Antibody Fv variants against a Bacillales disulfide oxidoreductase

The site on this Bacillales disulfide oxidoreductase posed a problem of charge and solvation. Carboxylates crowded along a helix and the adjoining loop, next to an arginine and a pair of phenylalanines, and an antibody covering them had to make up for the water it displaced. All structures and binding outcomes here came from computation, and none was measured.

Target sequence: MSQSHPVIEVFGADIICASCVNAPSSKDTYEWLQAAISRKYPEQPFTIRYIDIEGVIDNERDQDYANRIQEDEFFYPLVLVNDEVVGEGYVQIKPVFTALESAGFVPTEE

Starting Fv: VH: QVQLVESGGGVVKPGGSLRVSCVVSGFTFSLHSMHWVRQAPGKGLEWVSSINQRGSHTNYAESVKGRFTISRDNAKNSLYLQMNSLRAEDTAVYYCARLPRQKQRPGDNFPWGQGTLVTVSS VL: QAVVTQPPSVSGAPGQRVIISCTGSGSNTIAGNHVHWYQQLPGTAPKLLIYGNNNRPSGVPDRFSGSKSGTSASLAITGLQAEDEADYYCQSRDRNIGRVFGGGTKLTVL

In silico complex, binder last:
């Protein structure tokens, strides 16, 4: 068995979070994270997926997070790495990288 | 000035229906989730229902699921609660409110209305 | 069945300190969520007193304070005054129920 790859999840919505001053859209956060992770950790596979909190959700775990965001427990976009929340609303890259490195990612030396 | 004004309360027989409303002013209604909270006479507060900013997500206390429907009209700054199949235990003052979220800025305002009384009596 | 429990009543003399407790019956309530406190004077709507465990809204005197540890939260009132006689409610969240209020505590000022 190979080691399972880290899973990054971005829960978001099309409407920009009004309380998140100057924050990028949820889709922009998803795309930016994918690019930034790939650049810092080349050749290290990961899964990244986007969950629309207002869309059709077909599993209980994702539905629970979507409900918690809709009930104002979290701001969106909400970012998880291996089931741990690492950012919400205005998402910063450093907590994401720290979580990936804790899961065994090694940054490029070049 | 922030105001939340409930209306539509009254007396209704068991099994009947009633719709209560809340008209909001003094903040941008469409940017906030809204809640209904009720209080039976001489009893504590009970959360009833919530609705997100766009009206696309709703949630209900187990005691009212399938009987109550929350809705909003952002163009009219209005929140609604349609109450069907009413029971004696639904007798309460019904408040509309903004409730605090987990991540808040100091000084945010979370107002309540003054409530509207619903009495379910034979 | 109460998910969040408060003492039904507390009392104190003017100038004294009182503490109102709020205890959750599981790891998915108080321990995992912020706690808010409301004051309800007789015949009036509830008023937010403390939010996010320990923050005071504008206009709330500093003799009101909140704290949280583990599955329990506390509202402390120092320098007790006659106008503090009211019902006090804590409010949290449960993953299965949603927003949850405690049963309320009647404060009597002797």
């Amino acid at each position: 068995m190979s080691q399972s790859h880290p899973v990054i999840e971005v829960f978001g919505a099309d409407i920009i979070c009004a309380s998140c001053v100057n924050a990028p859209s949820s889709k922009d956060t998803y795309e930016w994270l994918q690019a930034a992770i790939s650049r810092k950790y080349p050749e290290q596979p990961f899964t990244i997926r986007y969950i629309d909190i207002e869309g059709v959700i077909d599993n209980e775990r994702d539905q629970d997070y979507a409900n918690r965001i809709q009930e104002d427990e979290f701001f969106y976009p909400l970012v998880l790495v291996n089931d741990e929340v690492v950012g919400e609303g205005y998402v910063q890259i450093k907590p994401v990288f720290t979580a990936l490195e804790s899961a065994g990612f090694v940054p490029t030396e070049e | 000035q922030v105001q939340l004004v409930e209306s539509g309360g009254g007396v209704v027989k068991p099994g009947g229906s009633l719709r209560v409303s809340c008209v909001v002013s003094g903040f941008t209604f469409s940017l906030h989730s809204m809640h209904w909270v009720r209080q039976a006479p001489g009893k504590g507060l009970e959360w009833v229902s919530s609705i997100n900013q766009r009206g696309s997500h709703t949630n209900y206390a187990e005691s009212v699921k399938g009987r109550f429907t929350i809705s909003r009209d952002n163009a009219k700054n209005s929140l609604y609660l349609q109450m069907n199949s009413l029971r004696a235990e639904d007798t309460a003052v019904y408040y509309c409110a903004r409730l605090p979220r987990q991540k808040q800025r100091p000084g945010d305002n979370f107002p309540w209305g003054q409530g509207t009384l619903v009495t379910v009596s034979s | 069945q109460a998910v969040v429990t408060q003492p039904p009543s507390v009392s104190g003399a003017p100038g004294q300190r009182v503490i109102i407790s709020c205890t959750g019956s599981g790891s998915n309530t108080i321990a995992g969520n912020h706690v808010h406190w409301y004051q309800q004077l007789p015949g009036t709507a509830p008023k937010l007193l403390i939010y996010g465990n320990n923050n005071r809204p504008s206009g709330v005197p500093d003799r009101f304070s909140g704290s949280k540890s583990g599955t329990s939260a506390s509202l402390a009132i120092t320098g007790l005054q006659a106008e503090d006689e009211a019902d006090y409610y804590c409010q949290s969240r449960d993953r299965n129920i949603g927003r949850v209020f405690g049963g309320g505590t009647k404060l009597t000022v002797l």

HC and LC denote the antibody's heavy and light chains, each numbered sequentially rather than by an antibody scheme. Every variant was compared with the parent sequence, meaning the best design up to that point.

HC R101I replaced a CDR-H3 arginine that formed a salt bridge with target Asp72 and lay against target Phe75. Predicted binding was weaker. The variant could not be placed reliably on the target, so its contacts were unknown, though isoleucine probably lacked the reach and charge this position used.

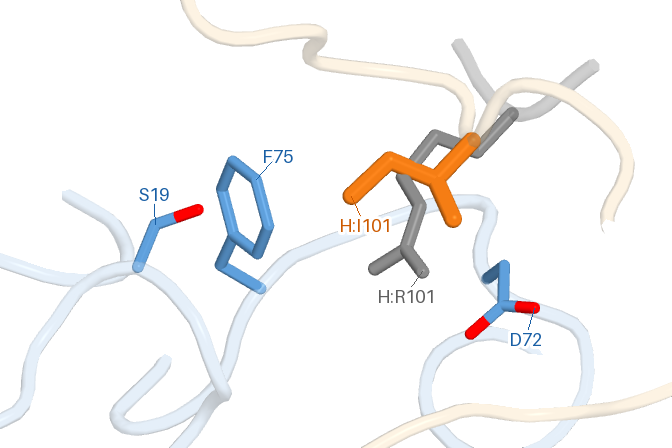
HC R101I near target Ser19, Asp72 and Phe75, with the old side chain gray, the new one orange and target residues blue. Only one of the repeated predictions is pictured each time, with dashes for its possible hydrogen bonds; only those that persist from model to model count as bonds in the text.

HC L31F put an aromatic ring in CDR-H1, where leucine rested on target Ala18. The substitution was predicted to destabilize the complex. No dependable binding geometry emerged; a rigid ring may have been hard to fit against this target loop.

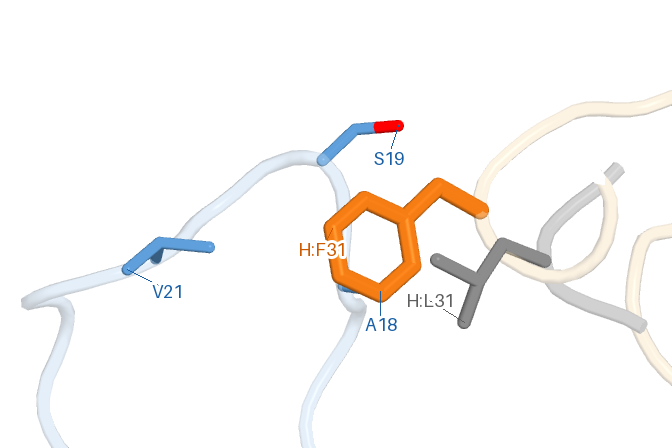
HC L31F beside target Ala18, Ser19 and Val21.

LC R99P exchanged a CDR-L3 arginine that hydrogen-bonded to the backbone of target Glu71. The variant had weaker predicted binding and an uncertain placement. Proline cannot donate that bond, and it may also have distorted the loop.

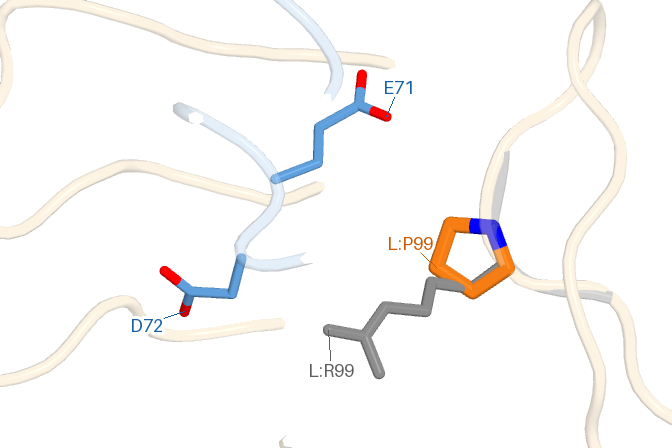
LC R99P laid onto the parent pose, with target Glu71 and Asp72.

HC N52H altered a CDR-H2 asparagine that both touched and hydrogen-bonded to target Gln70. Modelled binding weakened. The arrangement of the complex was too uncertain to interpret, but the larger imidazole plausibly failed to reproduce the amide's bonding geometry.

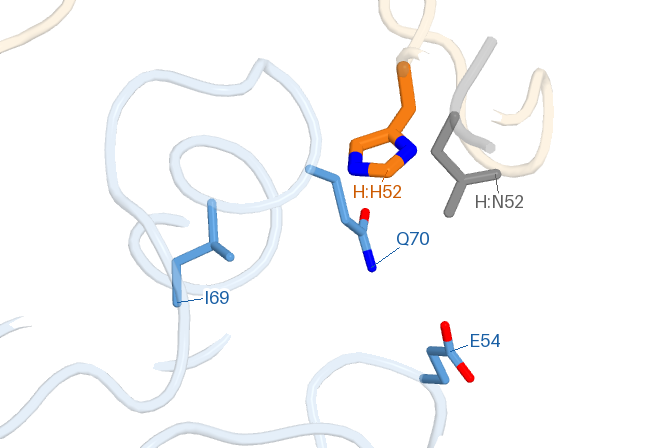
HC N52H with target Glu54, Ile69 and Gln70.

HC L31M introduced a flexible side chain in place of the leucine on target Ala18. Predicted binding was essentially unchanged, and the parent sequence was kept. Methionine leaned on target Ser19 instead, while HC Arg101 gained contact with target Glu73 and a hydrogen bond to the backbone of target Asp72. The position seemed to accept a pliable chain more readily than a ring.

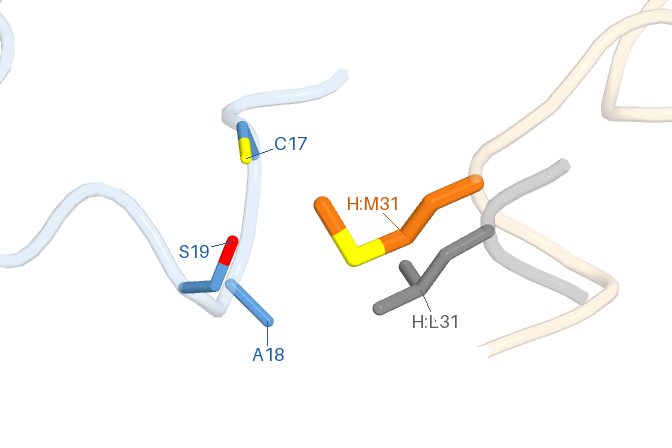
HC L31M beside target Cys17, Ala18 and Ser19.

HC Q102R changed a CDR-H3 glutamine that lay against target Glu73 and shared a backbone-to-backbone hydrogen bond with target Asp72. Predicted binding became much stronger, and this variant became the parent sequence. The backbone bond moved to target Glu73, and the arginine met target Phe74 and formed a salt bridge with target Glu88. HC Arg101 also picked up contact with target Glu73. The new backbone pairing and aromatic contact may have mattered more than the charge.

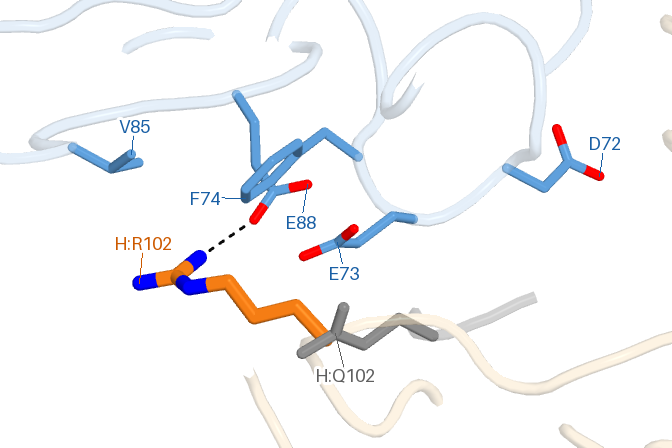
HC Q102R among target Asp72, Glu73, Phe74, Val85 and Glu88.

HC S33D replaced a CDR-H1 serine that nestled against target Glu71 and Asp72, hydrogen-bonding to the latter and to the backbone of target Gln70. This was predicted to destabilize the complex. Aspartate held no steady contact, the antibody shifted, and HC Gln53, His57 and Asn59 lost hydrogen bonds, despite some gains in CDR-H3. Repulsion from the target carboxylates was the likely cause.

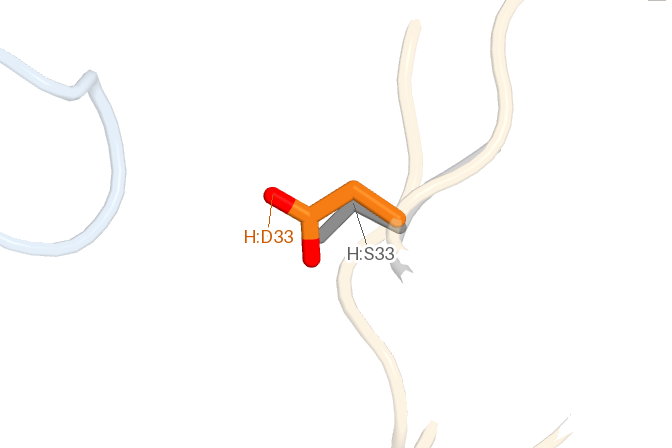
HC S33D, with the parent antibody laid onto the variant's pose and no target residue near enough to draw.

LC N33Y enlarged a CDR-L1 asparagine that only grazed target Arg68. Computed binding was stronger, so the tyrosine was carried forward. It packed against target Asp64 and Arg68 on the helix and hydrogen-bonded to that aspartate, suggesting that it spanned a gap asparagine could not. Elsewhere, HC Arg101 regained its salt bridge with target Asp72, and LC Arg99 lost its bond to the target backbone.

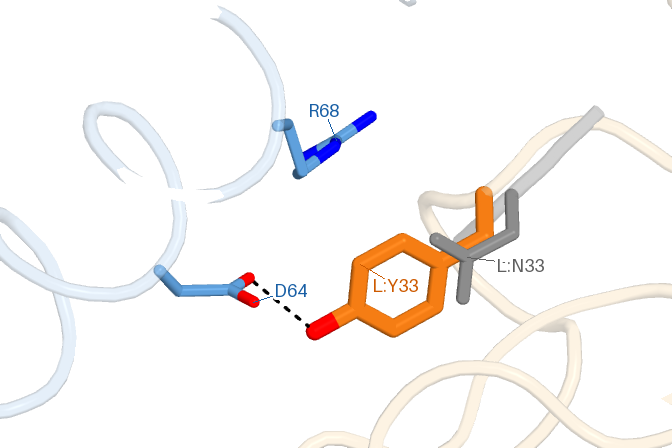
LC N33Y with target Asp64 and Arg68.

HC R102I removed the arginine that paired with target Glu88, touched target Phe74 and bonded through its backbone to target Glu73. Predicted binding stayed about level, and arginine remained in the parent sequence. Isoleucine gave up the salt bridge but kept the backbone bond and packed against target Glu73 and Phe74. The charge therefore appeared dispensable.

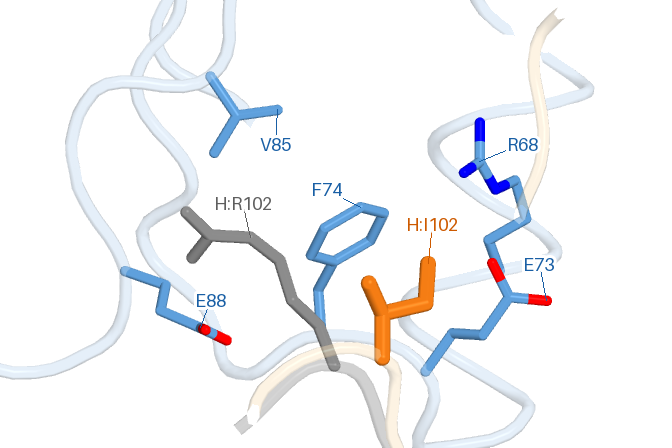
HC R102I among target Arg68, Glu73, Phe74, Val85 and Glu88.

HC R101Y replaced the neighboring arginine, which now lay across target Asp72, Glu73 and Phe75 and formed a salt bridge with the aspartate. The substitution was predicted to destabilize the complex severely. Tyrosine still touched both acids but lost the salt bridge and the phenylalanine, and HC His35 came away from target Glu71. As with isoleucine at this position, the result pointed to a need for a long cationic side chain.

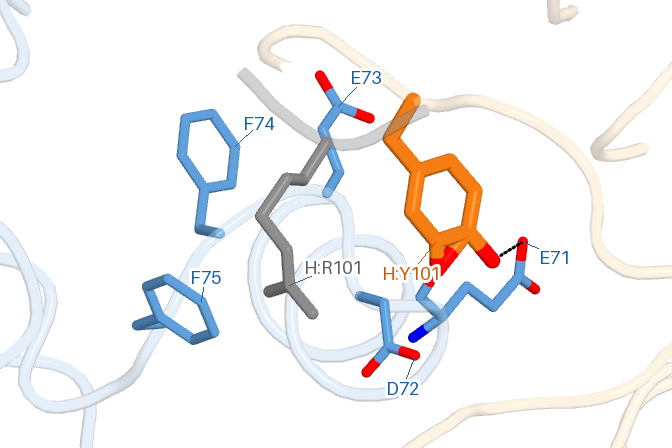
HC R101Y alongside target residues Glu71 through Phe75.

LC Y33F deleted the hydroxyl of the tyrosine that hydrogen-bonded to target Asp64 and rested on both it and target Arg68. Predicted binding was far weaker. Phenylalanine retained only the arginine contact, implying that the hydroxyl supplied much of the tyrosine's value.

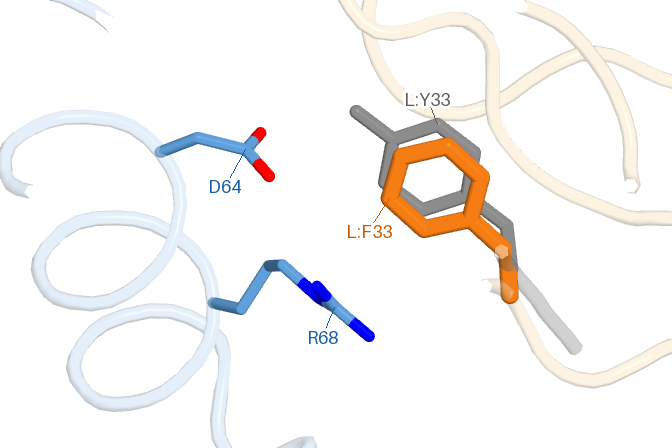
LC Y33F with target Asp64 and Arg68.

LC Y33D put a carboxylate in place of that same tyrosine against target Asp64 and Arg68. A large loss of predicted binding followed. Aspartate found no lasting partner, and the antibody moved, gaining some contacts in CDR-H3 and CDR-L3 while losing several at HC Ser33. The short acid was probably repelled by target Asp64.

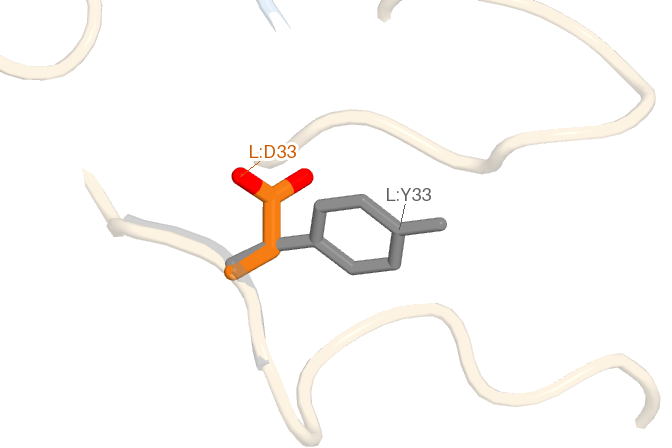
LC Y33D, with the parent antibody laid onto the variant's pose and no target residue near enough to draw.

HC H57Y changed a CDR-H2 histidine that sat against target Asn67 and Gln70. It was predicted to stabilize the complex and joined the parent sequence. Tyrosine preserved both contacts and added packing and a hydrogen bond with target Glu71. Around that glutamate, HC Ser50 made contact and LC Arg99 recovered its bond to the backbone, while HC His35 lost one. The longer reach of the phenol likely explained the gain.

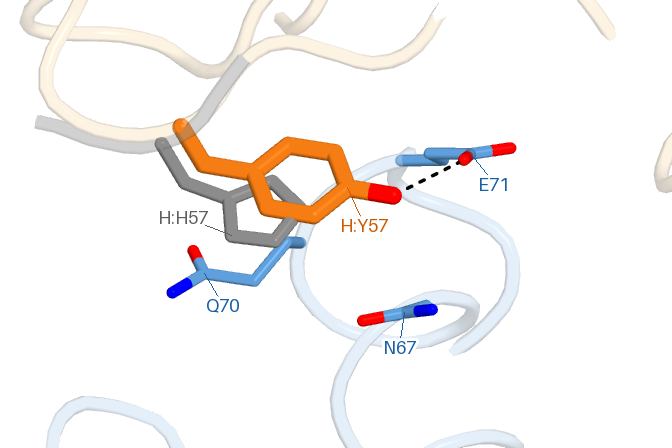
HC H57Y with target Asn67, Gln70 and Glu71.

HC N52K placed a positive charge where asparagine packed against and hydrogen-bonded to target Gln70. Modelled binding was much weaker. Lysine kept the packing without the bond, and HC Ser33 lost contacts along target Gln70, Glu71 and Asp72. Together with the histidine variant, this suggested a space suited to a compact amide.

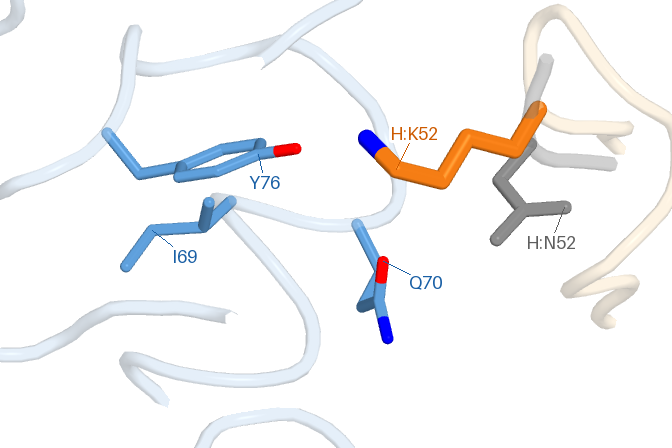
HC N52K near target Ile69, Gln70 and Tyr76.

HC S50N lengthened a CDR-H2 serine that abutted target Glu71. The complex was predicted to be less stable. Asparagine still touched the glutamate, but HC Asn52 no longer packed against target Gln70. Crowding was possible, although the contacts gave no clear explanation.

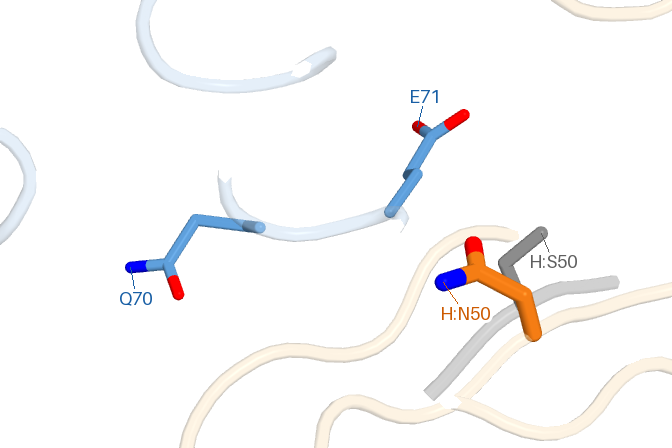
HC S50N with target Gln70 and Glu71.

LC R93Y replaced a CDR-L3 arginine that formed salt bridges with target Asp64 and Glu71 while lying against the like-charged target Arg68. Predicted binding weakened sharply. Tyrosine made no persistent contact, and HC Asn52 lost its packing with target Gln70. The salt bridges had apparently outweighed any repulsion between the arginines.

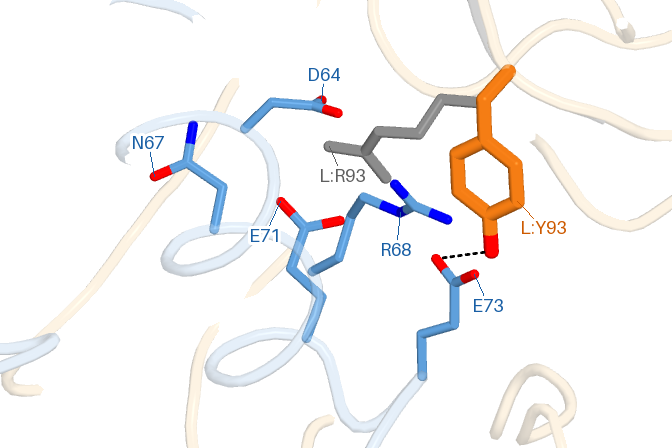
LC R93Y among target Asp64, Asn67, Arg68, Glu71 and Glu73.

The best design was HC Q102R + LC N33Y + HC H57Y, with a confidently modelled interface and far stronger predicted binding than the starting Fv.

Final sequence: VH: QVQLVESGGGVVKPGGSLRVSCVVSGFTFSLHSMHWVRQAPGKGLEWVSSINQRGSYTNYAESVKGRFTISRDNAKNSLYLQMNSLRAEDTAVYYCARLPRRKQRPGDNFPWGQGTLVTVSS VL: QAVVTQPPSVSGAPGQRVIISCTGSGSNTIAGYHVHWYQQLPGTAPKLLIYGNNNRPSGVPDRFSGSKSGTSASLAITGLQAEDEADYYCQSRDRNIGRVFGGGTKLTVL

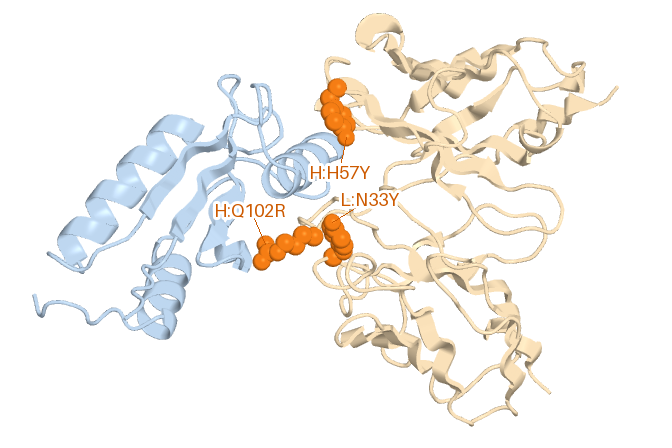
The whole final complex, with the target pale blue, the antibody pale orange and side chains that differ from the start as orange spheres.

Overall, the predictions favored a binder that met the target's acids with well-placed cations and hydrogen-bond donors. Arginine was preferred at HC 101 for target Asp72 and Phe75, at LC 93 for target Asp64 and Glu71, and at LC 99 for target Glu71. Tyrosines suited the helix, with LC Tyr33 bonding to target Asp64 and HC Tyr57 to target Glu71. At HC 102, either arginine or isoleucine served, each pairing its backbone with target Glu73 and packing against target Phe74.

The predictions also favored keeping HC Ser33, Ser50 and Asn52 small and neutral, with leucine or methionine at HC 31. The changes to avoid were carboxylates at position 33 of either chain, loss of the LC Tyr33 hydroxyl, a ring at HC 31, uncharged replacements for HC Arg101, LC Arg93 or LC Arg99, and extra bulk at HC 50 or 52, even when it brought positive charge to this acidic surface.